Fitting a nanobody to a cold-shock domain

A surface that mixes exposed hydrophobic side chains, acidic groups and glycine-rich loops poses an awkward chemical problem. A binder has to cover the greasy parts while leaving charges and backbone groups with a partner, or with access to water. The target here, a cold-shock DNA-binding domain protein, presents such a surface, and the binder is a 122-residue nanobody.

Target sequence: MSTGTVKFYNSTKGFGFITKDDGGDLFFHISSVQGGEPNDGDKVEYELGEGPKGPCAINVKVTN

Starting nanobody: DVQLVESGGGLVQPGGSLRLSCAASGFTISSYSTGWFRQAPGKEREFIGAISADFDYAFYAVSVKGRFTISRDNSKNTLYLQMNSLRPEDTAVYYCAANEGKRGLDKDTEYWGQGTLVTVSS

Co-folded model of the target and the binder:
Amino acid sequence: MSTGTVKFYNSTKGFGFITKDDGGDLFFHISSVQGGEPNDGDKVEYELGEGPKGPCAINVKVTN
Amino acid sequence: DVQLVESGGGLVQPGGSLRLSCAASGFTISSYSTGWFRQAPGKEREFIGAISADFDYAFYAVSVKGRFTISRDNSKNTLYLQMNSLRPEDTAVYYCAANEGKRGLDKDTEYWGQGTLVTVSS
């Protein structure tokens, strides 16, 4: 389990990026987010996964 | 009524392949986020991967990267899990799961199948 912050979420396209606490950005798709659509700046827990374009976040949970 | 029925489990040797099926009834599979979990003896249910409702976007846990592929056949209303390069640690009961709409799958997912046993043993 890893932690980070939502850099942005595009509700029209259904994707965004997480800024990882340990550095770098990680793609996520809305279908990997538990609960509901996140907001920019939300703190999250997530796991690393694999998507069509390579690494992505899975099991994304807003913690704030 | 929504129902998910898994099939295709069995005994397979390490390095082998197996394809699991999850037949859905009571809903149109393309309108749901659908995916696969597994539970090995004495362990918690583990997320394997899912395919999104509206975007045909599939994603996977790193433990199965490059070995497992999720697909669906909308004409048969069926979700598939193709498992390649199987290892003894893949031994588990495999479950399909579904939530309506965009909601991600987790342990509180709305609908679950009964499970199908996959045993990987030499």

Numbering runs sequentially along each chain and follows no antibody scheme. At the start, the nanobody's CDR2 loop sets F55, Y57 and F59 against a patch that includes target F27, H29, S31 and P52. Its CDR3 loop follows the target from I30 to Q34, and its framework meets target L48, G49, E50 and I58.

All structures and effects here are computed predictions, and none has been checked by experiment. Each variant is made from the working design, meaning the best so far, and compared with it.

1. Y57V is predicted to diminish binding. The CDR2 tyrosine lies against target F27, H29 and P52, whereas the valine variant cannot be placed reliably. A short, branched side chain probably cannot cover those rings as the tyrosine does. The starting sequence remains the working design.

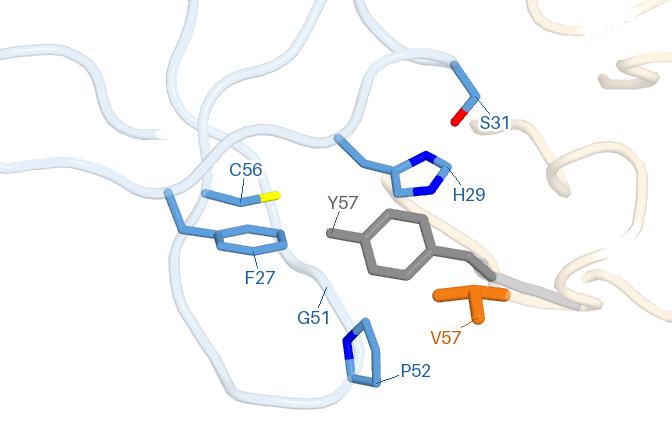
Y57V beside target F27, H29 and P52, with the old side chain in gray, the new one in orange and target residues in blue. The close-ups each come from a single predicted structure, whose polar contacts are dashed; the text follows the consensus of the predictions, so the two can differ.

2. Together, F55D/F59S are predicted to boost binding. In CDR2, F55 rests against target H29, and the aspartate replacing it forms a hydrogen bond with that histidine. F59 covers target S31, S32 and I58, while serine only grazes the area. A polar partner for the histidine may help, as may less bulk at 59, but the pair does not separate these effects. Both changes enter the working design.

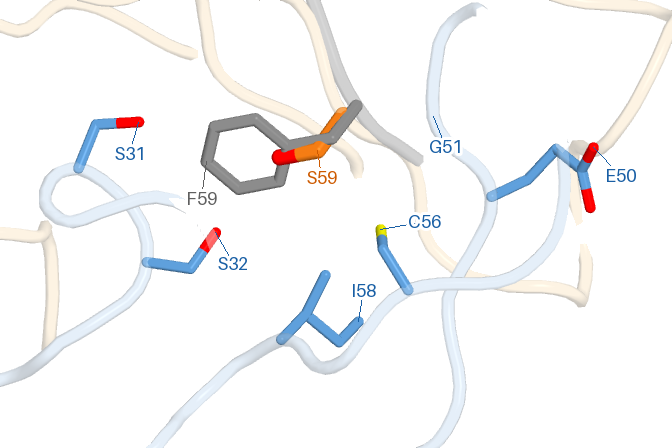
F59S with target S31, S32, E50 and I58.

3. Y57F/G104V is predicted to diminish binding sharply. Beforehand, binder Y57 meets target F27, H29 and P52, and G104 in CDR3 makes a backbone hydrogen bond with target V33. The variant has no dependable modelled position. Valine may forbid a backbone shape that glycine allows, though the tyrosine's hydroxyl disappears in the same step.

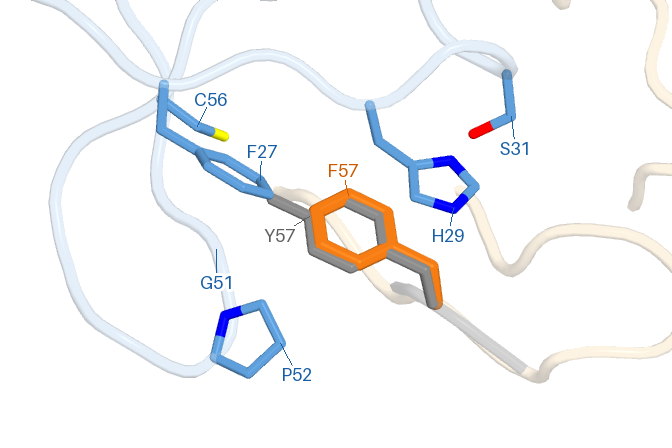
Y57F near target F27, H29 and P52.

4. With S59Y alone, predicted binding diminishes. Where the binder's serine makes only light contact, tyrosine presses against target S31, S32 and I58 and hydrogen-bonds to the S31 backbone. These added contacts do not explain the loss. One possibility is that a large ring here disturbs the fit of the surrounding interface. S59 stays.

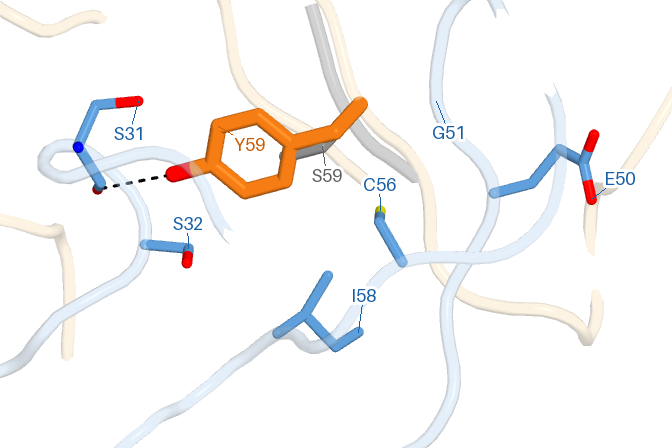
S59Y alongside target S31, S32 and I58.

5. The pair A58V/L105Q is predicted to diminish binding. At CDR2 position 58, valine skims target E50, G51 and P52 just as alanine does. In CDR3, leucine brushes target S31, Q34 and N59, but glutamine finds no lasting contact. Losing that light hydrophobic cover could matter, although the valine may also carry a cost.

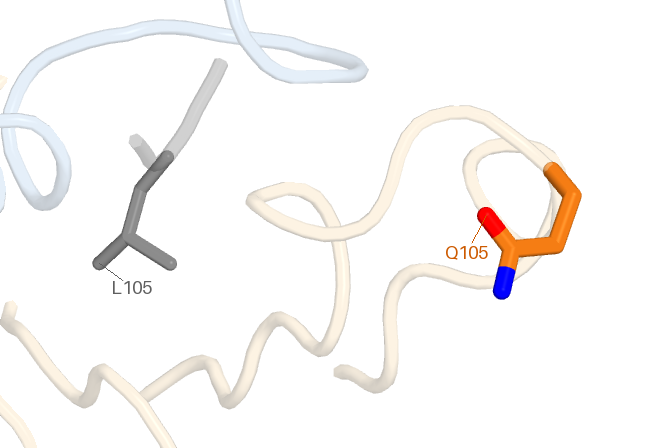
L105Q, with the old binder laid onto the new pose and no target residue close enough to draw.

6. A58T/R103L is predicted to boost binding substantially. T58 keeps the same glancing contacts as alanine. In CDR3, R103 hardly reaches target V33, G35 and G36, whereas leucine settles against I30, G36 and E37. Next door, binder K102 gains a backbone hydrogen bond with target S31 and lies along E37, forming a salt bridge. A compact hydrophobic residue plausibly seats the loop better than a long, charged one, though T58 may contribute too. Both changes are carried forward.

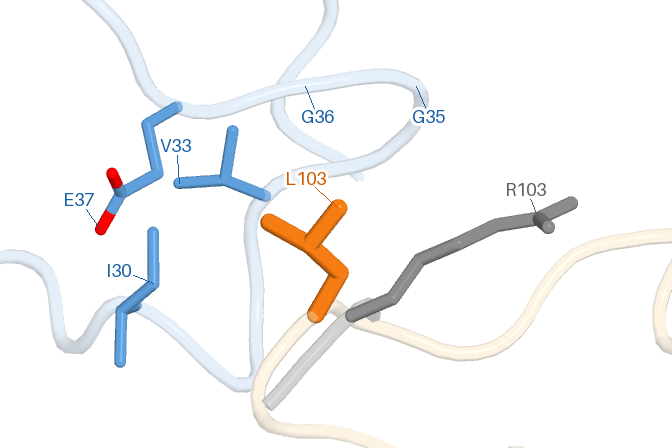
R103L with target I30, V33, G35, G36 and E37.

7. For S59D/D106S, predicted binding diminishes greatly. Binder S59 sits near target S32, E50, C56 and I58, and D106 in CDR3 leans on target Q34. No trustworthy arrangement emerges for the variant. An aspartate at 59 might be repelled by target E50, and shortening residue 106 might cost its contact, but both explanations are inferences.

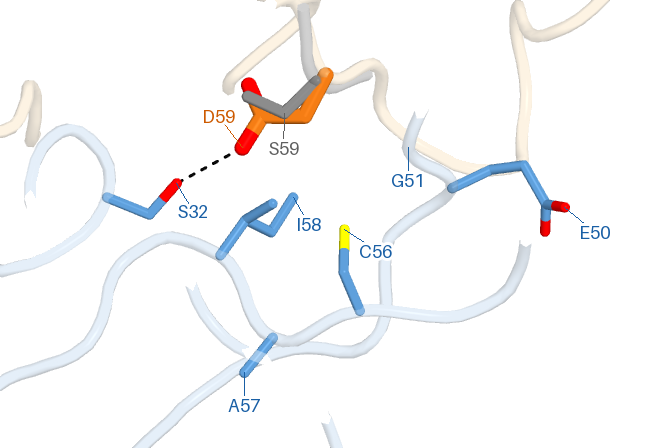
S59D near target S32, E50, C56 and I58.

8. L103P/D106N is predicted to diminish binding markedly. N106 preserves the contact with target Q34, but P103 only skims I30, V33 and G35 in place of leucine's close fit. Binder K102 loses its backbone bond with target S31 and its close contact with E37, and binder L105 loses its backbone hydrogen bond to Q34. Proline restricts the main chain and lacks an amide hydrogen, which could explain a disturbance spreading along CDR3.

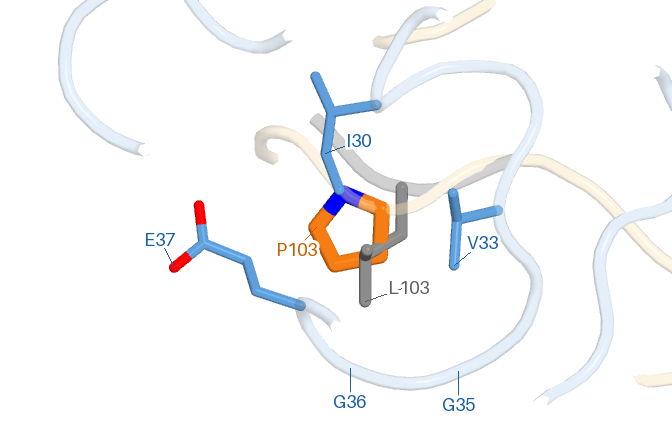
L103P beside target I30, V33 and the G35 to E37 loop.

9. Combining Y57F/K102Q is predicted to diminish binding by a wide margin. F57 retains the contacts with target F27, H29 and P52. Q102 still touches target I30 and keeps the backbone bond with S31, but the salt bridge to E37 is gone, and binder L103 also loses contact with that glutamate. The contacts point toward the missing positive charge, although this pair alone cannot establish it.

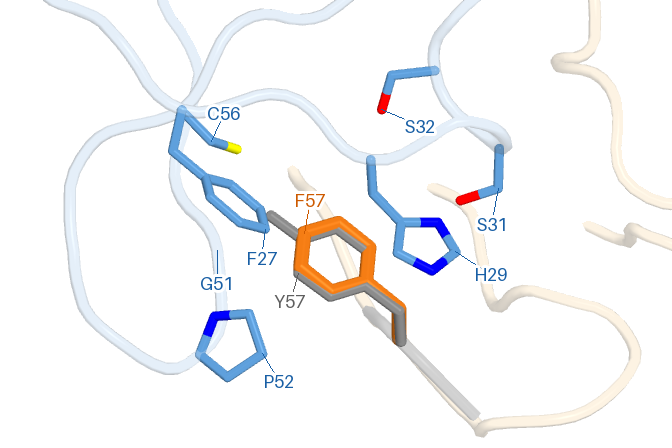
Y57F among target F27, H29, S31 and P52.

10. S33T, in CDR1, is predicted to boost binding. Serine and threonine both make only faint contact with target S31, so the contacts offer no clear explanation. The extra methyl group may steady the nanobody locally while preserving a small polar side chain. T33 joins the working design.

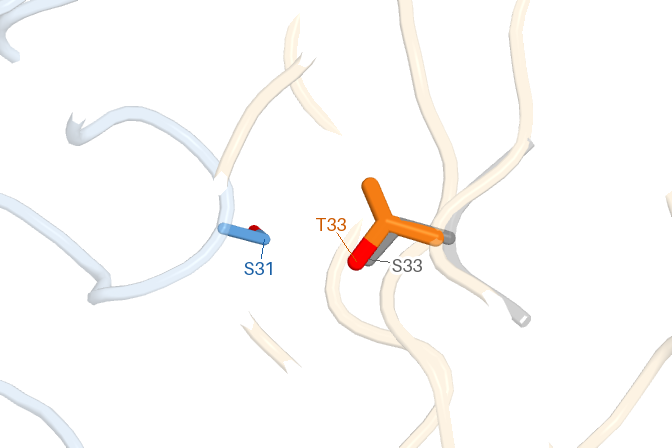
S33T next to target S31.

11. S52R/K102D is predicted to diminish binding severely. The small S52 in CDR2 lies at the edge of target H29 and S31, while binder K102 engages I30, S31 and E37. The variant's placement is too uncertain to read new contacts. Arginine may crowd CDR2, and aspartate would put a negative charge where lysine pairs with the target's glutamate.

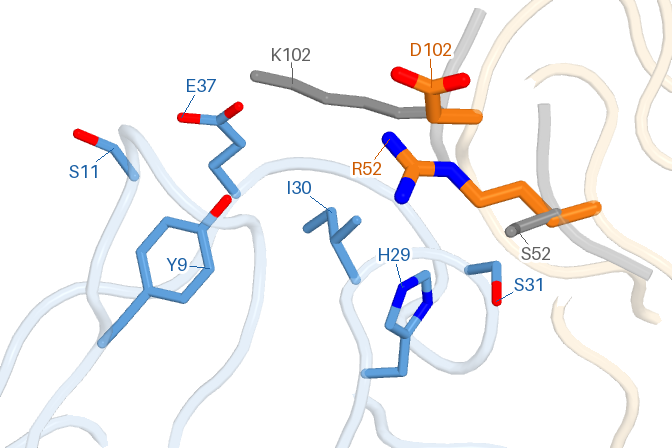
S52R and K102D with target H29, I30, S31 and E37.

12. Predicted binding diminishes steeply with G104N/L105T. The original CDR3 residues use their backbones to hydrogen-bond with target V33 and Q34, and neither replacement holds a steady contact. Binder K102 also loses its bond with target S31, and L103 comes away from target I30 and G36. This suggests that the stretch works as a unit, with side chains influencing where its backbone can lie.

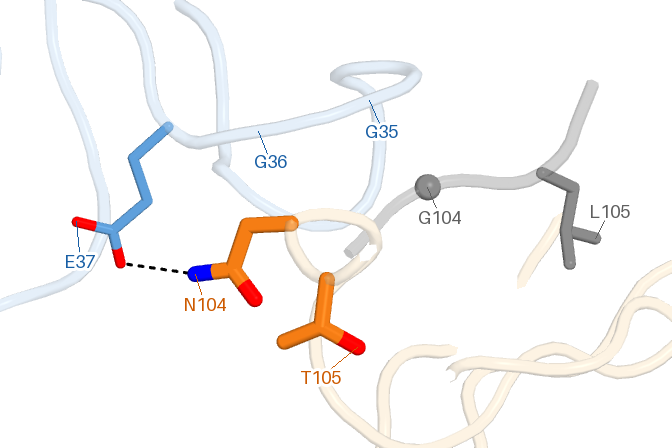
G104N and L105T near target G35, G36 and E37, with the old binder laid onto the new pose.

13. Y57T/L103I is predicted to diminish binding. T57 still meets target H29 and P52 and adds a hydrogen bond to the histidine, but no longer reaches F27. I103 keeps target I30 and G36 while trading E37 for Q34 and G35, and binder L105 loses its bond to Q34. Either the missing ring or isoleucine's different branching could be responsible.

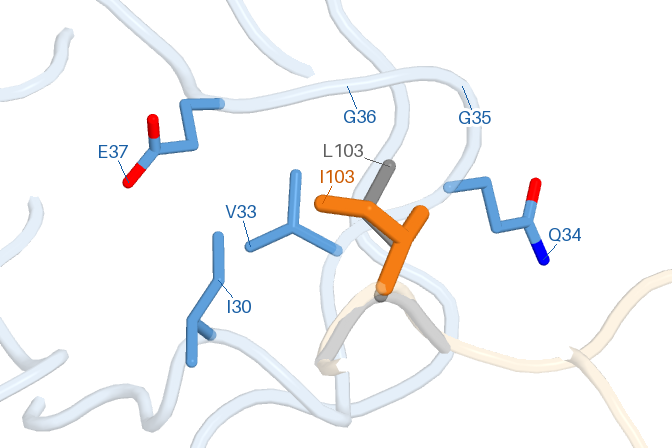
L103I with target I30 and the stretch from V33 to E37.

14. The changes D55G/Y57L are predicted to diminish binding strongly. Glycine gives up the aspartate's hydrogen bond to target H29 and makes no stable contact in return. Leucine reaches target F27, H29 and P52, as tyrosine does, but lacks a flat aromatic face. The lost bond, a more flexible CDR2 and a poorer match in shape are all possible causes.

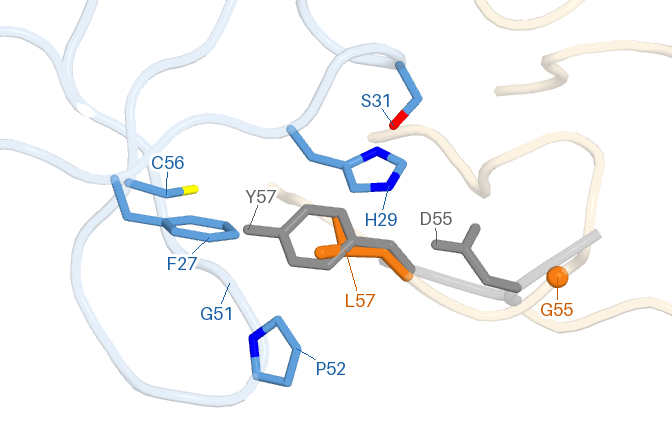
D55G and Y57L beside target F27, H29 and P52.

15. With L103Y/G104F, predicted binding is greatly diminished. In the working design, L103 fits against target I30, G36 and E37, and G104 bonds to the backbone of target V33. The variant yields no reliable complex. Adjacent aromatic rings may be too bulky where the main chains approach so closely.

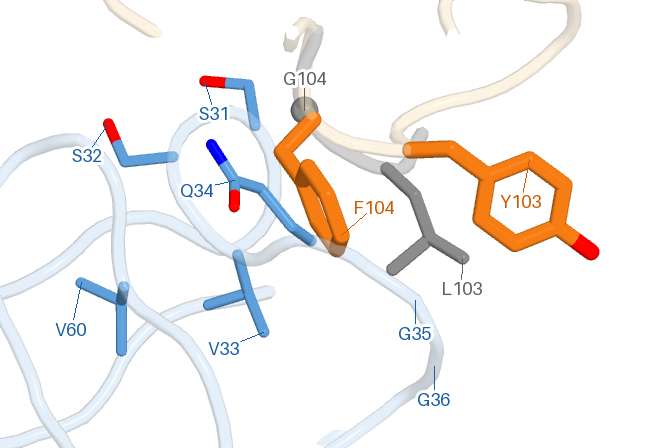
L103Y and G104F near target S31 through G36, with the variant laid onto the earlier design's pose.

16. On its own, L105Y is predicted to diminish binding sharply. The backbone hydrogen bond to target Q34 survives, binder L103 gains contact with target V33, and binder G104 gains a backbone bond with target S31. These contacts do not account for the decline. The loop may have to shift unfavorably to accommodate the ring, and L105 is retained.

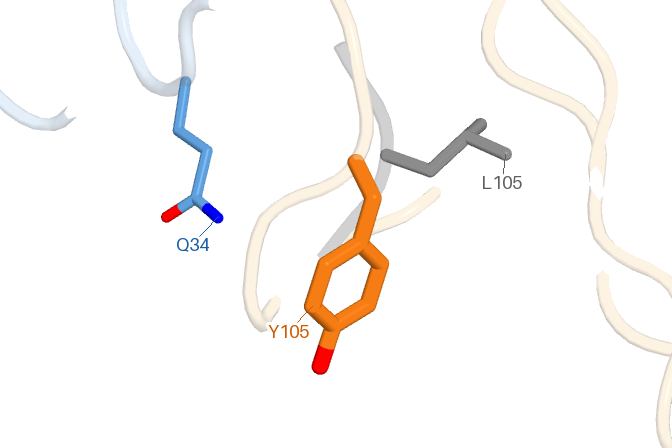
L105Y next to target Q34.

17. Y57F alone is predicted to leave binding essentially unchanged. Either ring lies against target F27, H29 and P52, so the hydroxyl appears dispensable. By inference, G104V and K102Q are the likelier causes of the losses in variants 3 and 9, although those arise from earlier working designs. Y57 stays in place.

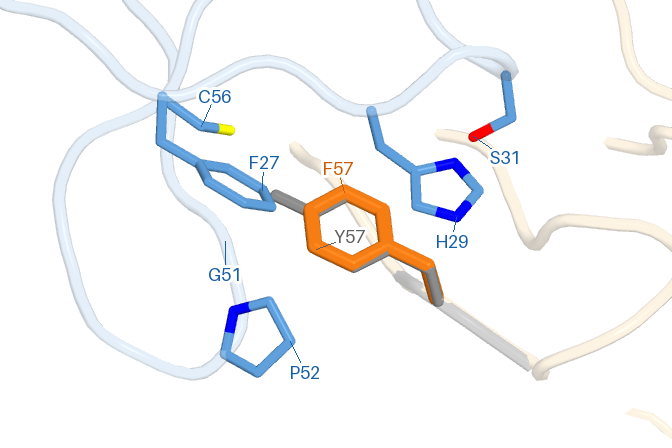
Y57F with target F27, H29, P52 and C56.

18. D55T/S59Y is predicted to diminish binding. T55 only brushes target H29, losing the aspartate's hydrogen bond. Y59 again covers target S31, S32 and I58 and bonds to the S31 backbone, where serine makes little contact. The result agrees with variant 4, leaving the separate effect of D55T unclear.

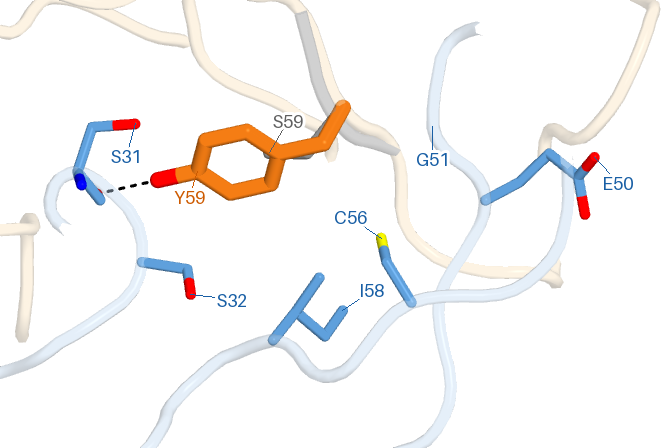
S59Y near target S31, S32, E50 and I58.

19. T33R/Y57F is predicted to diminish binding heavily. F57 keeps the usual ring contacts. Where T33 just grazes target S31, arginine presses against it and hydrogen-bonds to both its side chain and its backbone. Because Y57F alone is about neutral in this same working design, T33R is the likely cause. The new bonds do not explain the loss, but fitting a large, charged group here may cost more than they return.

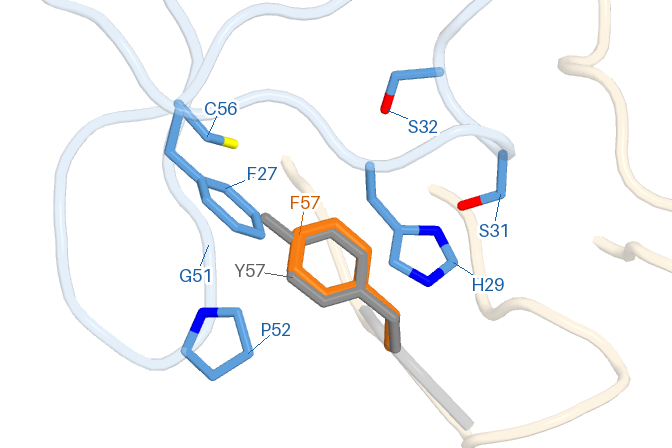
Y57F alongside target F27, H29, S31 and P52.

The best design overall is variant 10, which carries S33T/F55D/A58T/F59S/R103L and is predicted to bind far better than the start. Its interface is modelled with confidence.

Final nanobody: DVQLVESGGGLVQPGGSLRLSCAASGFTISSYTTGWFRQAPGKEREFIGAISADDDYTSYAVSVKGRFTISRDNSKNTLYLQMNSLRPEDTAVYYCAANEGKLGLDKDTEYWGQGTLVTVSS

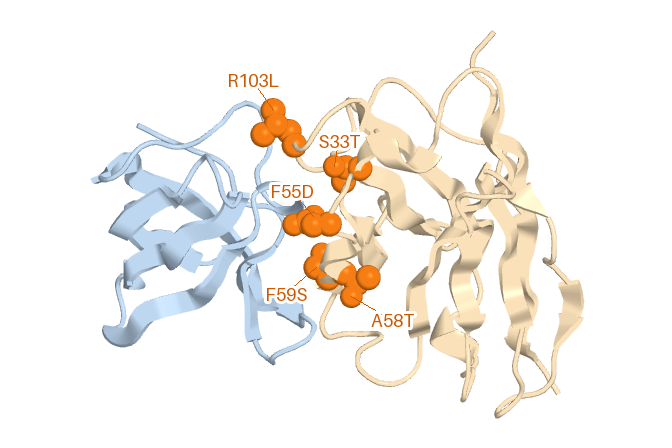
The whole final complex, with the target in pale blue, the binder in pale orange and side chains that differ from the start as orange spheres.

Against this target, the predictions favor a CDR3 that lies close along the stretch from target I30 to E37. Binder K102 supplies a positive charge for target E37, and L103 provides hydrophobic cover for target I30 and G36. The backbones of binder K102, G104 and L105 bond with target S31, V33 and Q34, respectively, while binder D106 rests against that glutamine. Glycine at 104 and leucine at 105 are preferred over every alternative tried, though 104 is only ever changed alongside another position.

In CDR2, the predictions favor an aromatic ring at 57, either tyrosine or phenylalanine, against target F27, H29 and P52. They also favor the combination of aspartate at 55, hydrogen-bonding to target H29, and a small neutral residue at 59. Threonine suits CDR1 position 33, while the threonine at 58 has no separately established benefit. The framework completes the modelled interface, with binder F47 on target I58, binder V62 on target L48 and G49, and binder Y60 and K65 holding target E50 through a backbone bond and a salt bridge. No variant tests these framework positions.

The predictions argue against large side chains at binder positions 33 and 59, tyrosine at 105 and loss of the ring at 57. Paired changes also caution against removing the charge at 102, stiffening or crowding 103 and 104, and placing an acid near target E37 or E50. Extra contacts alone are a poor guide at this site, since several variants gain hydrogen bonds and are still predicted to bind less well.